The target is large ribosomal subunit protein bL17c from Haematococcus lacustris.

Target sequence: MMRHGNKVKHLGRPADQRKALIRGLVTQLLTHGAIRTTKIKAKVIRPFAEHMITLAKQGTLHARRQAMAFVYDKTLVGRLFEGVQERYGERNGGYTRIKTEPFLRRGDAAEMAIIELV

Starting nanobody, numbered sequentially along the chain: QVQLVESGGGLVQAGGSLRLSCAASGSRIIKATTGWYRQAPGKQRELVAAIGPWGGIDYADSVKGRFTLSRDNAKNTVYLQMNSLKPEDTAVYYCNVNLDGDYWGQGTQVTVSS

Predicted complex (target, then binder):
């Protein structure tokens, strides 16, 4: 009896919260060029961040609409689409780098990393 | 390591112009938010202008239309062209690069006489 009712509520809340976290971190990464976060979060957001850059390289209205639906900052999407060819026009993939930090975060001992635009 | 060397400060008459330069050593200045902050005596350091990783530029309201930020990727250098200078622009100007933390230059003094 507990199987689906509790599972649906639990899965819905974690999935919604996880998607919002990913969108927020990707927005911050694209805004600043680098962010410090846990190693796990850096690895999770990497494919989403690189997808946004791929959409910008395509440069179509459809790609722009997809990026607008994901990235919270609409002005940032405009800047990304306008600037991507100068930065990554000659590069195909590998737009981010993850650098692991040597010390764990205090409190929860989380492994920390810097994710940055190449 | 990122190292930042500012130049171009000095004494100038109100209404005059100066061009600040910030030369960086290291391969990542153009990949992150870079710009200029300023600090007058007894005041908090404040943003003047910054350029983001995609080329977008943000200016403080007090300098819009008078100051122009530019970046020369080949020279790994950012510039601040300051026109129509006012006495209230008098401050130490700091170059800033935001990567895995903030990196700051030593600062260059700009003094605008009335």
């Amino acid at each position: 009896m507990m199987r689906h009712g509790n599972k649906v509520k639990h899965l819905g809340r974690p999935a919604d919260q996880r998607k919002a976290l990913i969108r927020g971190l990707v927005t911050q990464l694209l805004t600043h060029g680098a962010i410090r976060t846990t190693k796990i979060k850096a690895k999770v957001i990497r494919p989403f961040a690189e997808h946004m850059i791929t959409l910008a390289k395509q440069g179509t209205l459809h790609a722009r609409r997809q990026a607008m639906a994901f990235v919270y900052d609409k002005t940032l999407v405009g800047r990304l689409f306008e600037g991507v060819q100068e930065r990554y026009g000659e590069r195909n993939g590998g737009y981010t780098r993850i650098k692991t930090e040597p010390f764990l975060r205090r409190g929860d001992a989380a492994e920390m990393a810097i994710i940055e635009l190449v | 390591q990122v190292q930042l060397v500012e130049s171009g400060g000095g004494l100038v008459q109100a209404g005059g112009s100066l061009r600040l330069s910030c030369a960086a050593s290291g391969s990542r200045i153009i990949k992150a938010t870079t710009g200029w902050y300023r600090q007058a005596p007894g005041k908090q350091r404040e943003l003047v202008a910054a350029i983001g990783p995609w080329g977008g530029i943000d200016y403080a309201d007090s300098v819009k239309g008078r100051f122009t930020l530019s970046r020369d990727n080949a020279k790994n250098t950012v510039y601040l062209q300051m026109n129509s200078l006012k006495p209230e622009d008098t401050a130490v100007y700091y170059c800033n690069v935001n990567l895995d933390g903030d990196y700051w230059g030593q600062g260059t003094q700009v003094t605008v006489s009335s």

Every structure and every effect on binding described here is computed, and none has been measured.

## Round 1: position 33

The starting nanobody is our first reference, the best design so far. Its T33, in CDR1, shares a backbone-to-backbone hydrogen bond with target H32. If we substitute T to Q at position 33, do we lose affinity? No, predicted affinity is kept, and the reference stands. Q33 retains that bond and adds another to H32, with no evident benefit.

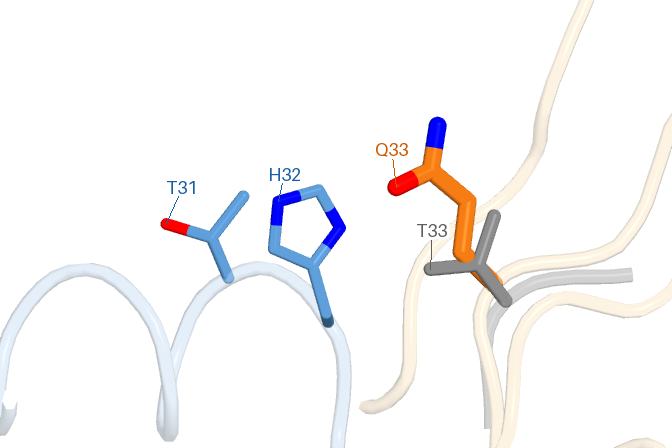
T to Q at position 33 beside target T31 and H32, with the old side chain gray, the new one orange and target residues blue. Only one of the repeated predictions is pictured each time, with dashes for its possible hydrogen bonds; the description keeps to bonds found in a majority of the models.

## Round 2: position 58

Binder D58, in CDR2, forms a salt bridge with target R79. Does D to Q at position 58 disrupt the association? Yes, in the prediction it does, so we keep D58. The variant cannot be placed on the target with confidence. Glutamine is polar but neutral, which suggests that the charge pairing matters.

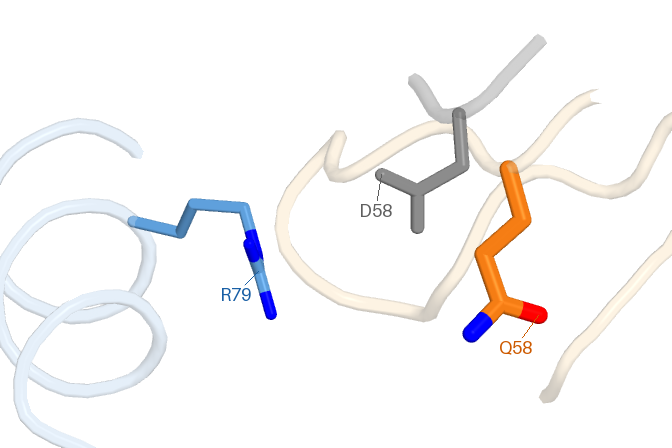
D to Q at position 58, with target R79.

## Round 3: position 100

In CDR3, binder D100 rests against target I114. Does D to G at position 100 make the nanobody stickier? Yes, it is predicted to be much stickier, and this becomes the reference.

G100 only grazes target A34, I35, R36 and I114. Elsewhere, binder A32 settles against target G33, while binder K31 leaves target V118. Glycine may spare the loop an awkward charge beside a hydrophobic residue, or allow a backbone shape that other residues resist.

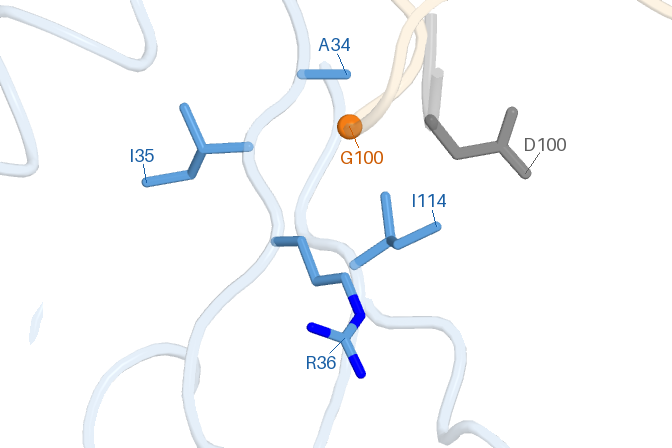
D to G at position 100, with target A34, I35, R36 and I114.

## Round 4: positions 30 and 100

Binder I30 hydrogen-bonds to target R87 through its backbone, and G100 sits lightly by the target's strands. Do I to L at position 30 and G to K at position 100 together weaken or strengthen binding? They weaken predicted binding, and neither is kept.

L30 preserves the backbone bond and K100 leans on target I114, but binder A32 loses target G33. Restoring a side chain at 100 may undo what glycine allowed, though the two substitutions cannot be separated.

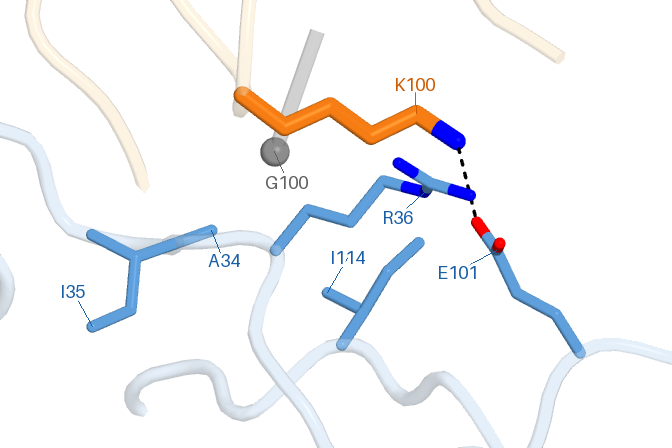
G to K at position 100, with target A34, I35, R36, E101 and I114.

## Round 5: position 54

Binder W54, in CDR2, nestles among target I53, R79, L80, V84, R87, Y88 and L117, and hydrogen-bonds to the backbone of target L30. Is binding lower or higher after W to N at position 54? It is predicted to be far lower, so W54 stays. No reliable binding arrangement emerges. A small polar side chain probably cannot fill this largely hydrophobic pocket.

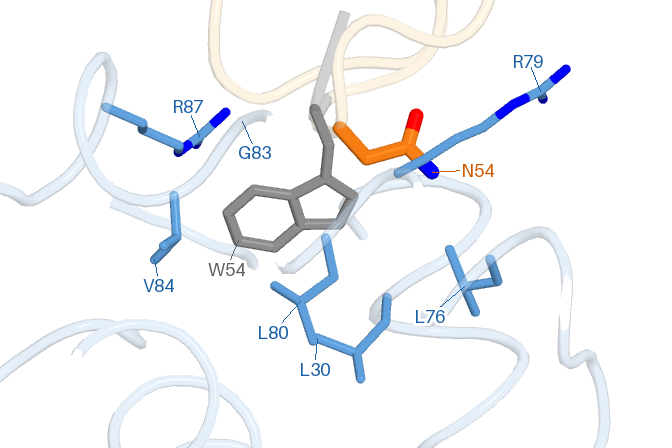
W to N at position 54, overlaid on the earlier design's pose, with target L30, L76, R79, L80, G83, V84 and R87.

## Round 6: positions 31 and 53

Binder K31 forms a salt bridge with target E116, close to the positive target residues R97 and K99. Binder P53 fits against target T31, H32, G33 and L117, and its backbone bonds to target R87. If we make K to R at position 31 and P to I at position 53, do we lose affinity? Yes, predicted affinity falls, and the reference is unchanged.

R31 lacks the salt bridge and sits near target R87 and R97, both like charges. I53 touches target L30, H32 and G33 but misses L117 and R87. Binder A32 also loses target G33, and binder T33 its backbone bond. Either substitution could be responsible.

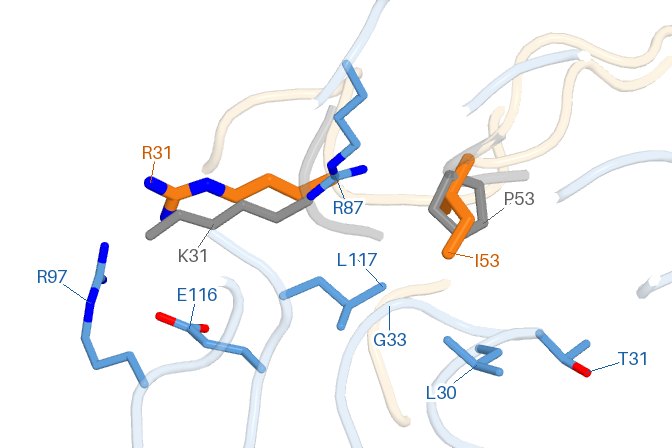
K to R at position 31 and P to I at position 53, with target L30, T31, G33, R87, R97, E116 and L117.

## Round 7: position 30

Binder I30 reaches target R87 through its backbone. Does I to E at position 30 disrupt the association? No, the computed association is essentially unaffected, and we stay with I30. Glutamate makes the same backbone bond but no salt bridge with the arginine, so the side chain seems to matter little.

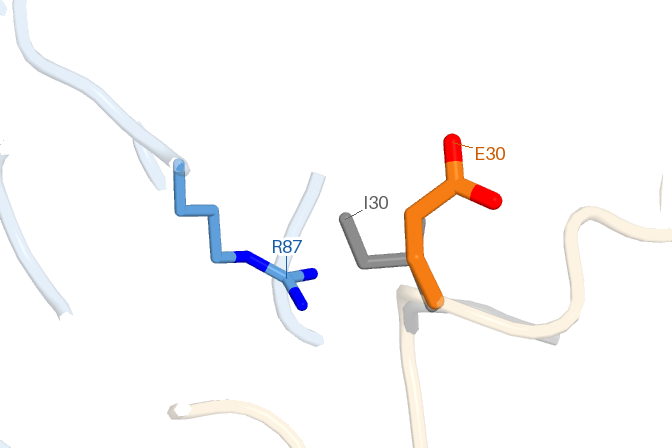
I to E at position 30, with target R87.

## Round 8: position 32

Binder A32, in CDR1, lies against G33 in a target loop. Does A to L at position 32 make the binder stickier? Yes, the model finds it stickier, and it becomes the reference.

L32 touches the same glycine, and binder T33 now presses against target H32. Glycine has no side chain, so the larger leucine may cover the exposed backbone better and help seat CDR1.

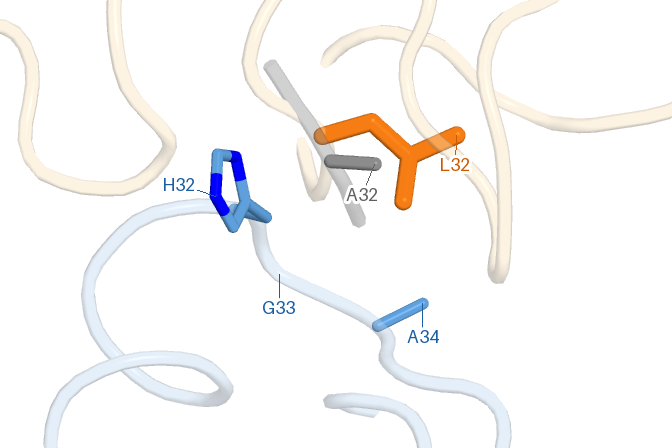
A to L at position 32, with target H32, G33 and A34.

## Round 9: position 100

Binder G100 just brushes target A34, I35 and R36. Does G to D at position 100 weaken or strengthen binding? It greatly weakens predicted binding, so glycine remains.

Yet D100 forms a salt bridge with target R36, and binder L32 and L99 both gain contact with target A34. These contacts do not explain the loss. Together with rounds 3 and 4, the result suggests that the loop benefits from glycine's small size or flexibility.

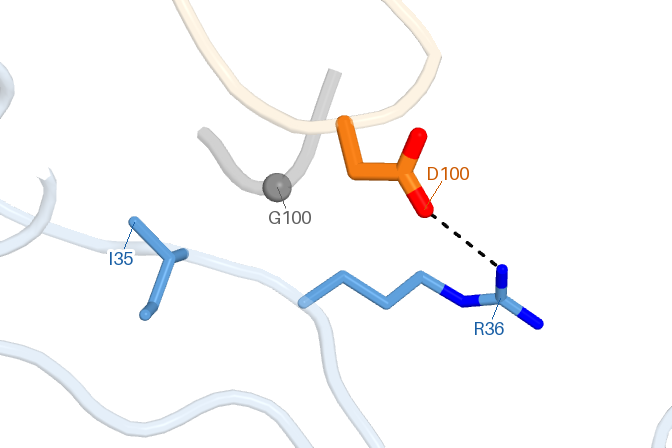
G to D at position 100, with target I35 and R36.

## Round 10: position 58

Binder D58 still pairs with target R79. Is binding lower or higher after D to Y at position 58? Much lower, by prediction, and the substitution is dropped.

Y58 finds no lasting contact with the target, and a new touch between binder K31 and target V118 does not compensate. Both neutral replacements have now fared worse, pointing to a need for the negative charge.

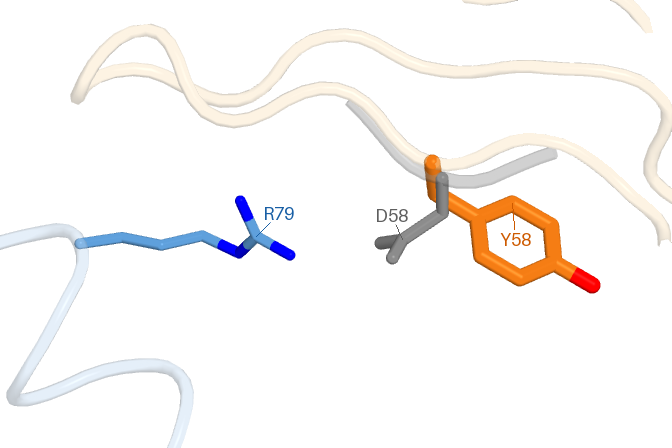
D to Y at position 58, with target R79.

## Round 11: positions 30 and 99

Binder I30 has its backbone bond to target R87, while binder L99, in CDR3, only skims target A34, I114 and E116. If we make I to N at position 30 and L to Y at position 99, do we lose affinity? No, we gain predicted affinity, and both enter the reference.

N30 keeps the backbone bond. Y99 packs against all three target residues and hydrogen-bonds to E116, and binder K31 gains a bond to the backbone of target L117. Tyrosine's ring and hydroxyl suit this mixed nonpolar and acidic patch, making it the likelier contributor, although it is not tested alone.

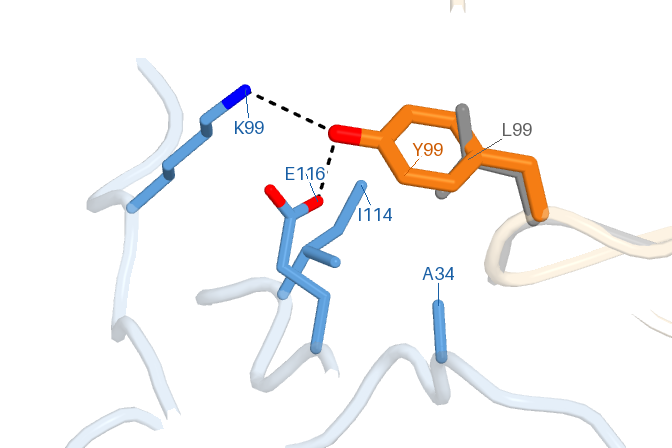
L to Y at position 99, with target A34, K99, I114 and E116.

## Round 12: position 32

Binder L32 covers target G33. Does L to R at position 32 disrupt the association? Yes, the modelled association suffers badly, and leucine stays.

R32 shifts to target A34 and forms a salt bridge with target E116, but comes near the positive target K99. Binder T33 and Y99 gain contacts with target H32. However, binder K31 loses its bond to target L117, and binder P53 loses both L117 and R87. The long, charged side chain seems to unsettle its neighbors.

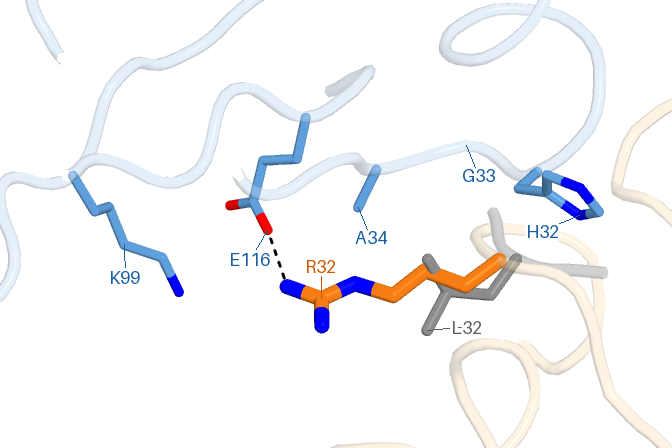
L to R at position 32, with target H32, G33, A34, K99 and E116.

## Round 13: position 32

With binder L32 still against target G33, does L to A at position 32 make the binder stickier? No, it is predicted to be less sticky, so the reference holds.

A32 hardly reaches target H32 and G33. Binder K31 loses its bond to target L117, and binder T33 its packing on target H32. New hydrogen bonds from binder N98 to target H32 and from binder G100 to target A34 do not make up the difference. As in round 8, nonpolar bulk appears useful here.

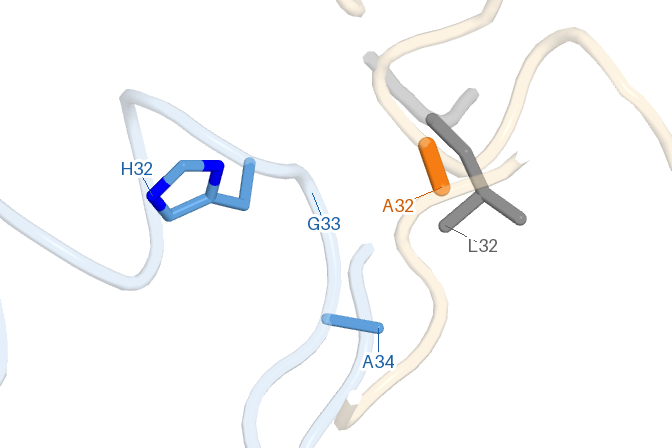
L to A at position 32, with target H32, G33 and A34.

## Round 14: position 54

Binder W54 lies among target L30, I53, R79, L80, G83, V84, Y88 and L117, bonded to the L30 backbone. Does W to L at position 54 weaken or strengthen binding? It sharply weakens computed binding, and we keep tryptophan.

The model settles on no trustworthy placement. Hydrophobicity alone seems insufficient, since leucine lacks both the broad ring and its hydrogen-bonding NH.

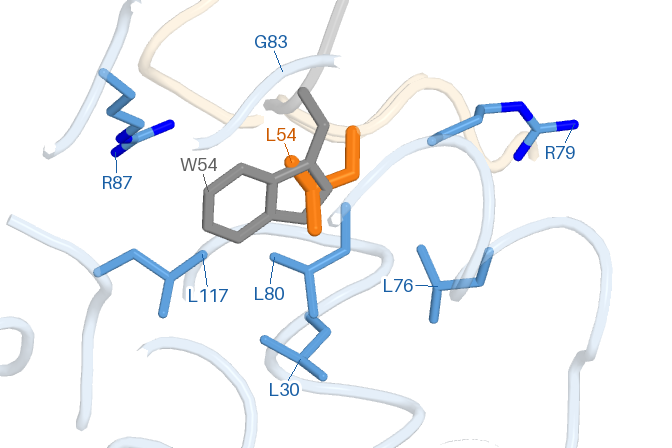
W to L at position 54, with target L30, L76, R79, L80, G83, R87 and L117.

## Round 15: position 33

Binder T33 now hydrogen-bonds to the backbones of target T31 and H32, and rests on H32. Is binding lower or higher after T to N at position 33? Neither: the prediction is essentially the same, and T33 stays.

N33 gives up the bond to target T31 but keeps both H32 contacts. The backbone bond, common to all three residues tried here, is probably what counts.

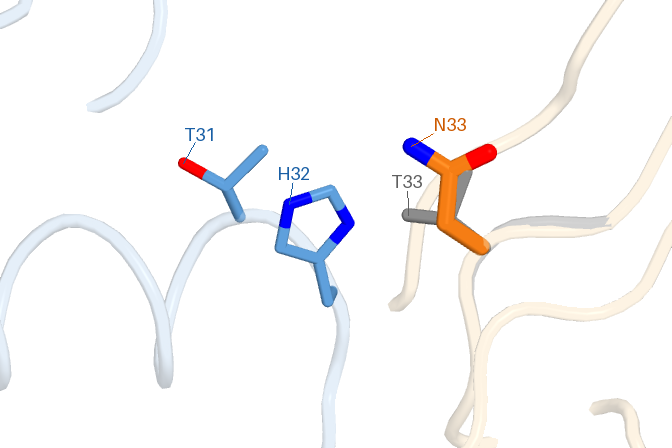
T to N at position 33, with target T31 and H32.

## Round 16: positions 53 and 99

Binder P53 contacts target T31, H32, G33, R87 and L117, and binder Y99 engages target A34, I114 and E116. If we make P to I at position 53 and Y to L at position 99, do we lose affinity? Yes, predicted affinity falls steeply, and both are discarded.

I53 again touches only target L30, H32 and G33, while L99 is left with glancing contacts. Binder N30 loses its bond to target R87, and binder K31 trades its E116 salt bridge for packing on target R87 and V118. Both substitutions may contribute.

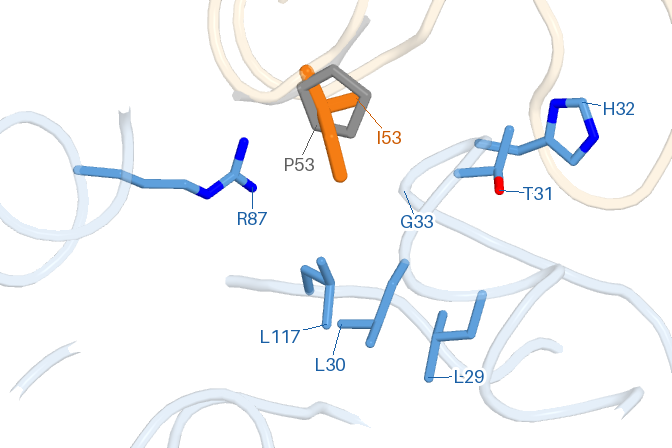
P to I at position 53, with target L29, L30, T31, H32, G33, R87 and L117.

## Round 17: positions 53 and 57

Binder P53 retains those contacts, and binder I57, also in CDR2, is only just within reach of target R79. Do P to M at position 53 and I to F at position 57 disrupt the association? Yes, severely in the prediction, so the reference stands.

M53 touches only target G33 and L117. New backbone bonds join binder F57 to target R79 and binder G100 to target A34, but binder N30 and K31 again lose their bonds to target R87 and E116. Proline's rigid ring may hold CDR2 in shape, though it is never replaced alone.

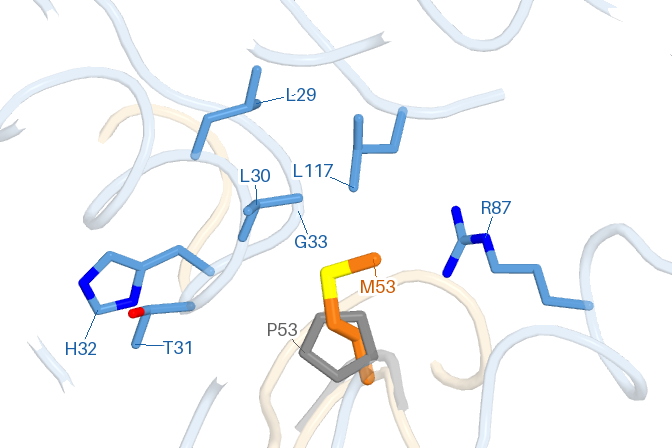
P to M at position 53, with target L29, L30, T31, H32, G33, R87 and L117.

## What this target wants

The best design comes from round 11 and carries I to N at position 30, A to L at 32, L to Y at 99 and D to G at 100. Its interface is modelled with confidence, and it is predicted to bind far better than the start.

Final sequence: QVQLVESGGGLVQAGGSLRLSCAASGSRINKLTTGWYRQAPGKQRELVAAIGPWGGIDYADSVKGRFTLSRDNAKNTVYLQMNSLKPEDTAVYYCNVNYGGDYWGQGTQVTVSS

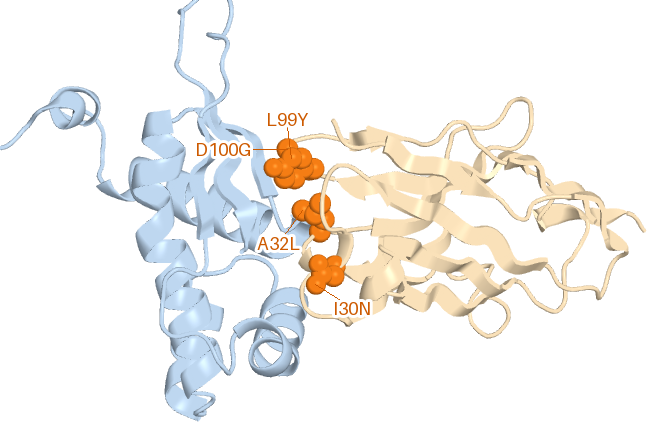
The whole final complex, with the target pale blue, the binder pale orange and side chains that differ from the start as orange spheres.

The predictions favor two anchors in CDR2: tryptophan at 54, filling the pocket around target L30, L80, V84 and L117, and aspartate at 58, paired with target R79. They also favor leucine at 32 over target G33, and glycine at 100.

With less certainty, because these positions change only in pairs, they favor lysine at 31 and tyrosine at 99 beside target E116, and proline at 53. Binder positions 30 and 33 appear to work mainly through their backbones and tolerate several side chains.

The changes to avoid are shrinking binder W54, neutralizing D58, shortening or charging L32, and putting a charged side chain at 100. A new salt bridge is no guarantee either: those to target R36 and E116, in rounds 9 and 12, both come with large predicted losses.